Designing a minibinder against bacterial 8-oxo-dGTP diphosphatase

The binder covers a varied surface on this bacterial 8-oxo-dGTP diphosphatase: a loop of lysines and leucines, strands bearing valines and tyrosines, and a proline-asparagine turn.

Target: MIDVVAAVIVKDNKFLITRRAPKLKLEGMWEFPGGKVEQGETPEEALKRELVEELKIETEIGNYIETSIYEYPNVTVKLMAYFATVISGEIKLSVHDEAKWISISEVENFKFAPADIPFIEKLKEVL

Starting binder: QEYSFEFESHEEVSEFVNELYDEAESPEAKEIAEQILDLNASSWRPDLEIMAQSVAVLAEAMQ

Structure prediction before any mutation:
């Protein structure tokens, strides 16, 4: 089981969704930015590190949202989501081909990675 | 049958699985290919050795 963190970054009643850039036939799905928790990191430390690496932003990590346990072929992921806010920096994409600020009313316009679906459902309850 | 794959990059994984997706004849094999491509493109993708094991699952489903 792989421990993973994801951030629901909030700003002005919207939250950030991102899409990784597949170079091949299948289009990428939308997801919340994040990554693996490395040895010796807390979830907060991992999220801060991943958001600097991927989006070039410094963030404050807020409350826990939800956990998604998702089974891929030959690997299971435990994905833990937290709210976050931007402290500084401007979003610069490196591994993603697109980022969008959306409201909860817009979520049906996007195809999300299956692992992130529980977070979408939780956000419908709290936003 | 057991399949053993070795990949030198995540790009190589995606290229190979896209080829298998095109060749797959069952909805189940196509779904497995899609899951592997999603995992390989994600922020939480595992190392290449684990990705190769996932590709072996796809290859077995395509027998």
């Amino acid at each position: 089981m792989i421990d993973v963190v994801a951030a629901v970054i909030v700003k002005d009643n919207k939250f950030l969704i991102t899409r990784r850039a597949p170079k091949l036939k299948l289009e990428g799905m939308w997801e919340f930015p994040g990554g693996k928790v490395e040895q010796g990191e807390t979830p907060e430390e991992a999220l801060k590190r991943e958001l600097v690496e991927e989006l070039k932003i410094e963030t404050e990590i807020g409350n826990y949202i939800e956990t998604s346990i998702y089974e891929y072929p030959n690997v299971t992921v435990k994905l833990m989501a937290y709210f976050a806010t931007v402290i500084s920096g401007e979003i610069k994409l490196s591994v993603h081909d697109e980022a969008k600020w959306i409201s909860i009313s817009e979520v049906e316009n996007f195809k999300f990675a299956p692992a992130d679906i529980p977070f979408i459902e939780k956000l419908k309850e709290v936003l | 049958q057991e399949y053993s794959f070795e990949f030198e990059s995540h790009e190589e994984v995606s290229e190979f699985v896209n080829e298998l997706y095109d060749e797959a004849e069952s909805p189940e094999a196509k779904e497995i290919a899609e899951q592997i491509l999603d995992l390989n493109a994600s922020s939480w993708r595992p190392d290449l050795e684990i990705m190769a094991q996932s590709v072996a699952v796809l290859a077995e489903a395509m027998q």

The binder's helix 1 lies along target Leu24 to Leu26, helices 2 and 3 meet target Pro73, and the loop between them reaches target Val4. Every structure and outcome here is computed, with no binding measurements involved. Residues belong to the binder unless marked as the target's.

1. Is S43T with R45Y bad news for binding? Prediction: yes, binding suffers. Branched Thr43 trades serine's hydrogen bonds to target Arg20 and Glu54 for one to target Glu31, while Tyr45 keeps the backbone bond to target Lys36. Helix 2 also loses contacts, suggesting a wider shift. The starting design remains the current lead.

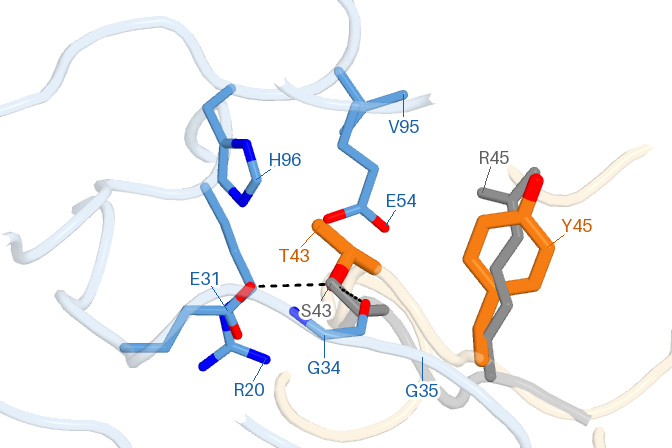
S43T and R45Y near target Arg20, Glu31 and Glu54, with old side chains gray, new ones orange and target residues blue. In every panel, a dashed line is a polar contact in that particular model; a bond that most other predictions lack is treated as absent in the text.

2. Does L39I with S43Y gain or lose affinity? Prediction: it loses heavily. Leu39 rests against target Tyr72 and Val75, but the variant cannot be reliably placed. Tyrosine may be too large for Ser43's polar niche.

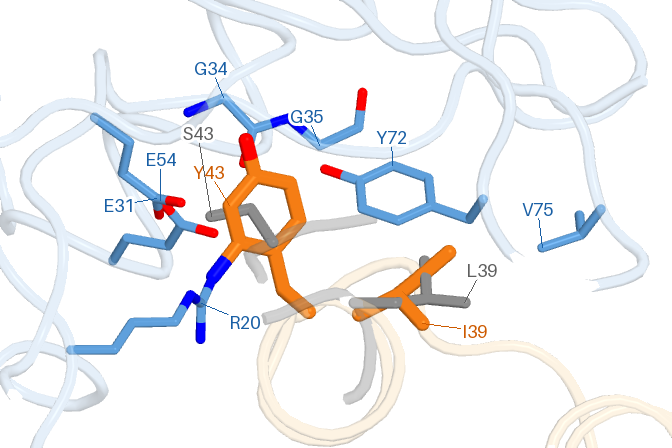
L39I and S43Y near target Arg20, Glu54, Tyr72 and Val75.

3. How does N18Y with I50F fare? Prediction: far worse. Asn18 touches target Leu24, and Ile50 grazes target Asn74 and Val75. With both rings installed, no dependable binding arrangement emerges, perhaps through crowding.

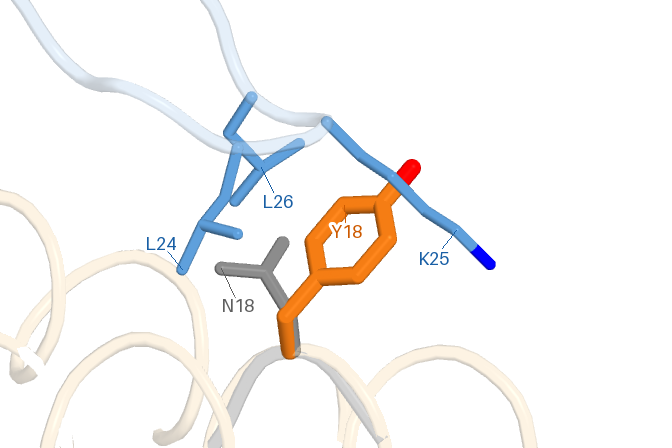
N18Y, overlaid on the earlier pose, near target Leu24, Lys25 and Leu26.

4. Does I32W with A41Q hurt binding? Prediction: yes, it weakens. On helix 2, Trp32 still meets target Pro73, and Gln41 retains the backbone bond to target Arg20. The contacts leave this loss unexplained.

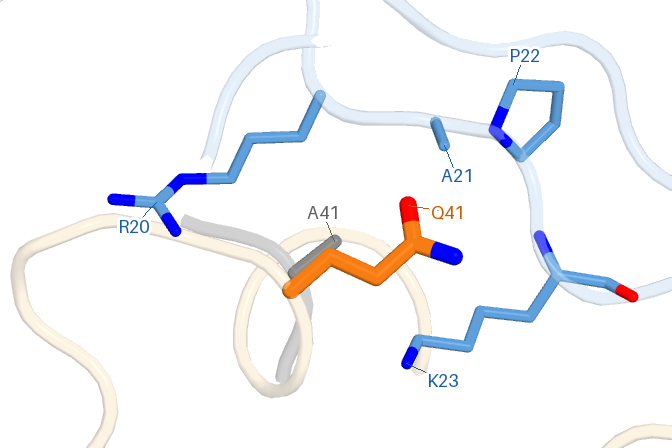
A41Q beside target Arg20 to Lys23.

5. Does affinity rise or fall with N18W and Y21I? Prediction: it falls. Position 18 moves from target Leu24 to target Lys25 and Leu26, while Ile21 gives up tyrosine's contact with that Leu26. Asp22 loses its salt bridge to target Lys25, a plausible cost.

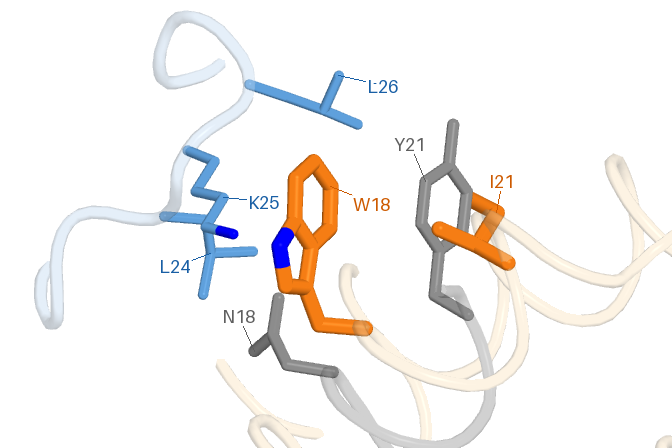
N18W and Y21I beside target Leu24, Lys25 and Leu26.

6. How does D22P with E34V compare with the current lead? Prediction: far worse, with no trustworthy placement. The edits remove the acid pairing with target Lys25 and shorten a side chain touching target Leu26. Proline may also distort helix 1.

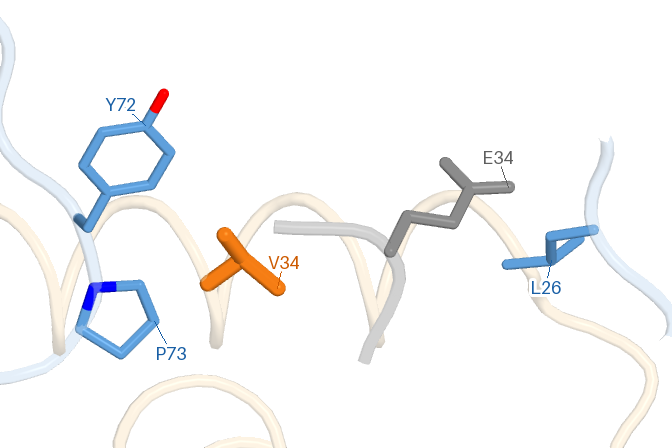
E34V, overlaid on the earlier pose, with target Leu26, Tyr72 and Pro73.

7. Is S14D with Q53K bad news? Prediction: no, binding rises, and this becomes the current lead. Asp14 brushes target Lys23 and Leu24, where serine has no lasting contact. Lys53 gives up glutamine's hydrogen bond to target Asn74. Attraction between aspartate and the lysine-rich loop may help, but neither edit is tested alone.

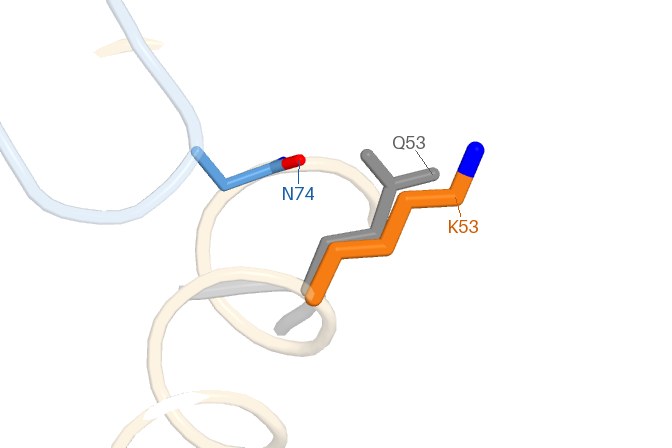
Q53K beside target Asn74.

8. Does E34L with Q35W gain or lose affinity? Prediction: it loses a great deal. Glu34 and Gln35 lie against target Leu26 and Pro73, respectively. The variant's position is uncertain, and tryptophan's bulk is one possible cause.

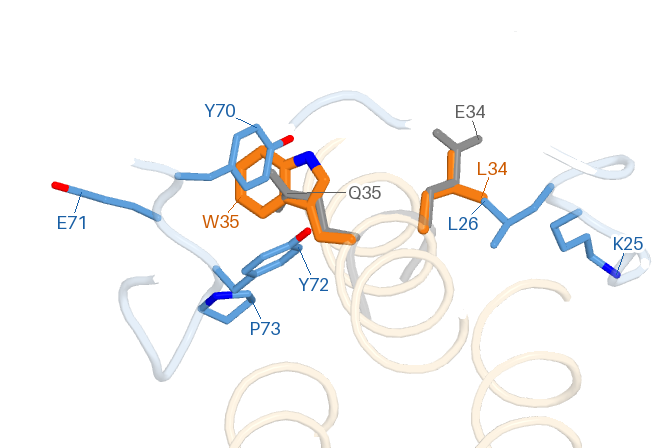
E34L and Q35W near target Leu26, Tyr70 and Pro73.

9. How does D14E with A41R fare? Prediction: far worse. The longer Glu14 settles against target Leu24, and Arg41 adds a hydrogen bond to target Leu26's backbone. These gains do not explain the drop, though arginine does bring positive charge to an already basic loop.

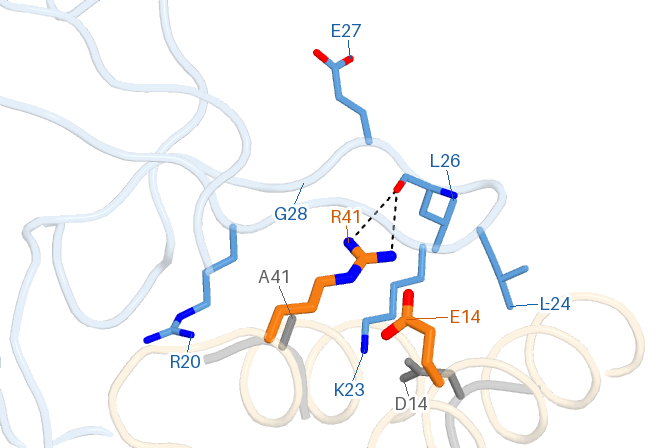
D14E and A41R near target Arg20, Leu24 and Leu26.

10. Does binding suffer with Q35H and D38Q? Prediction: yes, severely. His35 leaves target Pro73 and bonds to target Tyr70, while Gln38 keeps aspartate's contacts and adds target Ala113. Losing Ile32's contact with target Pro73 and Arg45's backbone bond to target Lys36 may outweigh the gains.

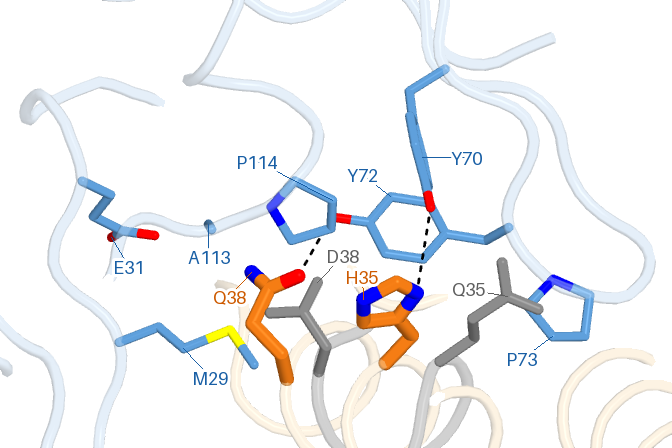
Q35H and D38Q near target Tyr70, Tyr72 and Ala113.

11. Does E34L with L37P raise or lower affinity? Prediction: it lowers it sharply. Both new residues touch target Leu26, but Ile36's contact and Ser54's bond with target Pro73 disappear, as does Arg45's bond to target Lys36. Proline lacks the amide hydrogen a helix needs and probably disturbs helix 2.

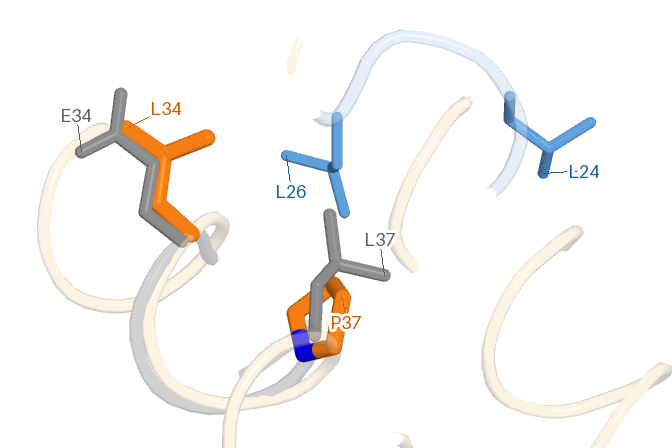
E34L and L37P near target Leu24 and Leu26.

12. How does W44F with I50T fare? Prediction: better, and both edits carry forward. In the loop, Phe44 keeps target Val4 and Lys36 and exchanges target Leu79 for target Tyr72 and Val77. Thr50 makes a backbone hydrogen bond to target Asn74, which isoleucine only skims. The smaller ring, the new bond or both may help.

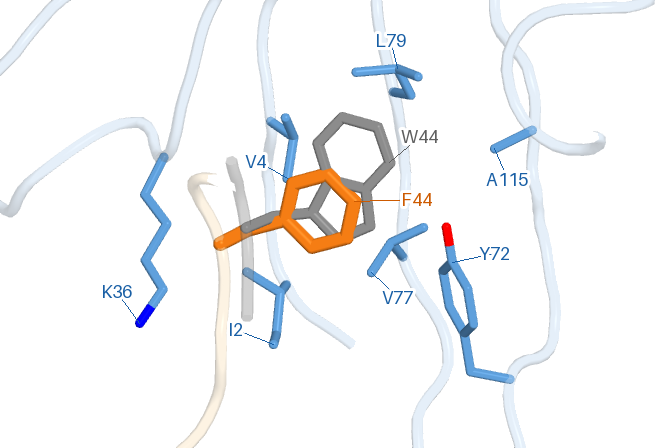
W44F among target Val4, Lys36, Tyr72, Val77 and Leu79.

13. Is F44M with P46V bad for binding? Prediction: yes, very. Met44 keeps the ring's hydrophobic partners but loses target Lys36. Val46 leans on target Ile2, and Thr50's bond to target Asn74 vanishes. Replacing both a flat ring and a rigid proline may loosen the loop.

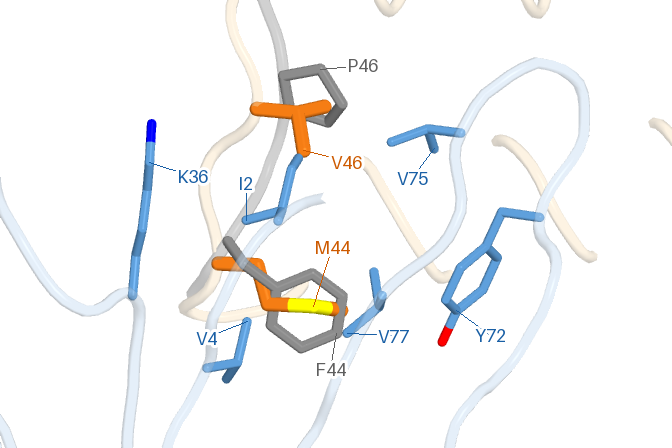
F44M and P46V near target Ile2, Val4 and Lys36.

14. Does L39W with F44E gain or lose affinity? Prediction: it loses greatly, and no convincing complex forms. Glutamate puts charge where phenylalanine meets target Val4 and Val77, and Trp39 may crowd target Tyr72 and Val75. Either could be responsible.

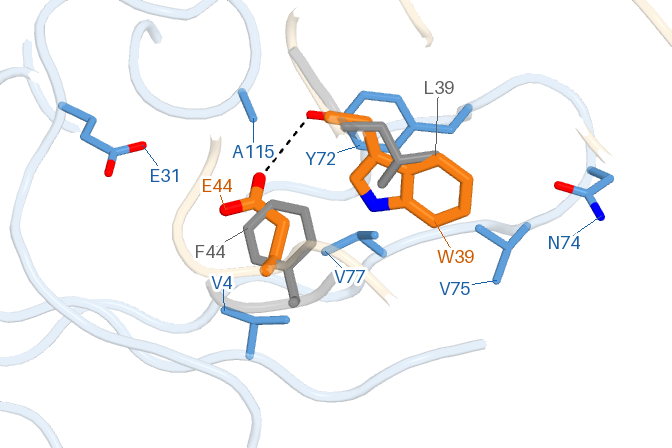
L39W and F44E near target Val4, Tyr72, Val75 and Val77.

15. How does D14H with I36R fare? Prediction: far worse, with its placement unresolved. His14 removes the negative charge beside target Lys23, while Arg36 replaces a hydrophobic neighbor of target Pro73 with a charged one. Both look like poor chemical matches.

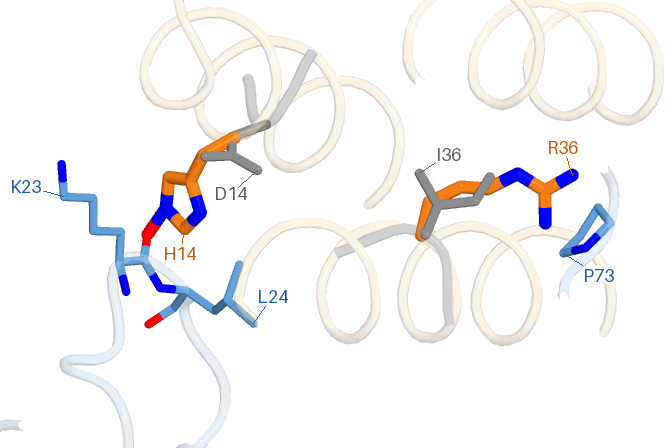
D14H and I36R near target Lys23, Leu24 and Pro73.

16. Does N18D with E34F harm binding? Prediction: no, binding improves, making this the current lead. Asp18 keeps target Leu24 and adds a salt bridge to target Lys25. Phe34 keeps target Leu26 and reaches target Met29. Charge pairing and hydrophobic contact could each contribute.

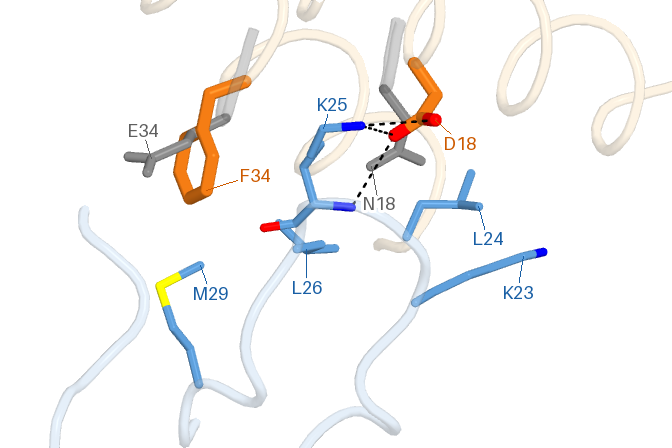
N18D and E34F near target Leu24, Lys25, Leu26 and Met29.

17. Does affinity rise or fall with D14A and L39V? Prediction: it falls steeply. Ala14 cannot keep aspartate's salt bridge to target Lys23, and the shorter Val39 holds target Tyr72 but misses target Val75. Charge, reach or both seem to matter.

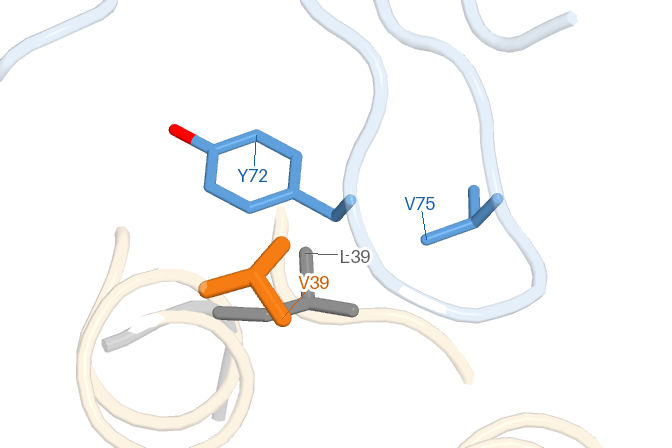
L39V beside target Tyr72 and Val75.

18. How does S4H with F34L fare? Prediction: better, and both edits are kept. Position 4 stays off the interface, while position 34 shifts from target Leu26 and Met29 to target Lys25. The contacts offer no clear reason for the gain. Leucine's acceptance here suggests its partner edits drive the losses in rounds 8 and 11, although the surrounding sequence differs.

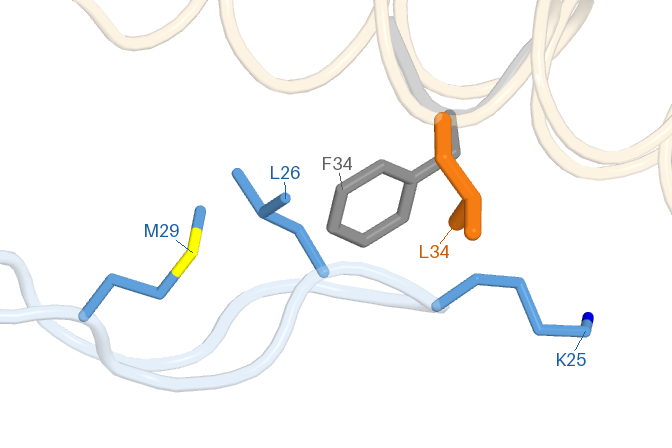
F34L near target Lys25, Leu26 and Met29.

19. Is S26T with A41S bad news? Prediction: no, it is about neutral, and the current lead stands. Position 26, in a loop, has no lasting target contact either way. Ser41 makes a backbone bond to target Arg20, which alanine now only grazes, without evident benefit.

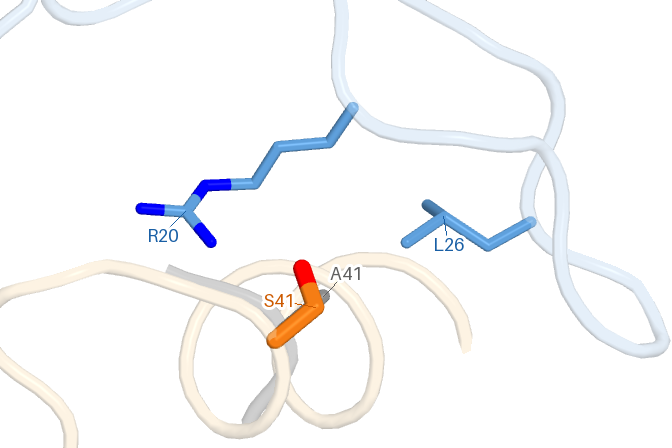
A41S near target Arg20 and Leu26.

The best design comes from round 18 and carries S4H, S14D, N18D, E34L, W44F, I50T and Q53K. Its interface is confidently modelled, and it is predicted to bind far better than the start.

Final binder: QEYHFEFESHEEVDEFVDELYDEAESPEAKEIALQILDLNASSFRPDLETMAKSVAVLAEAMQ

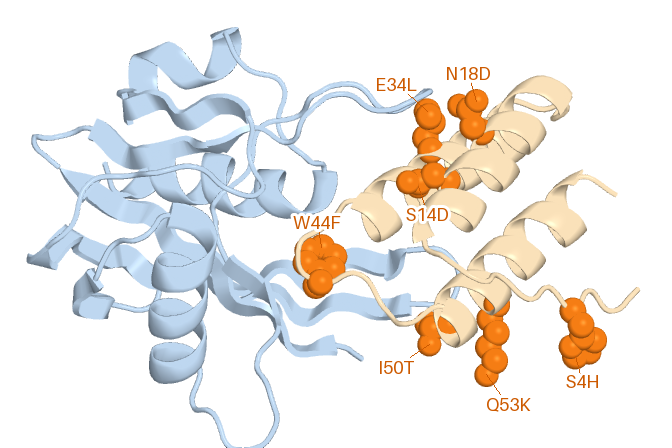
The final complex, with the target pale blue, the binder pale orange and side chains that differ from the start as orange spheres.

So what does this target want? The predictions favor acidic side chains along helix 1, with Glu11 and Asp14 pairing with target Lys23, and Asp18 and Asp22 with target Lys25. Nearby, they prefer a hydrophobic residue at 34, leucine in the best design.

Around target Pro73, they favor keeping Ile32, Gln35, Ile36, Ser54 and Val57, with Leu39 spanning target Tyr72 and Val75 and Thr50 bonding through its backbone to target Asn74. The binder's loop does best with small, polar Ser43, aromatic Phe44 against the target's valines, Arg45's backbone bond to target Lys36, and rigid Pro46.

The predictions disfavor proline within helices, charge at 36 or 44, large rings at 18, replacing Leu39, and long side chains at 41. Because every round pairs its edits, these preferences remain inferences, and added contacts alone do not ensure stronger predicted binding.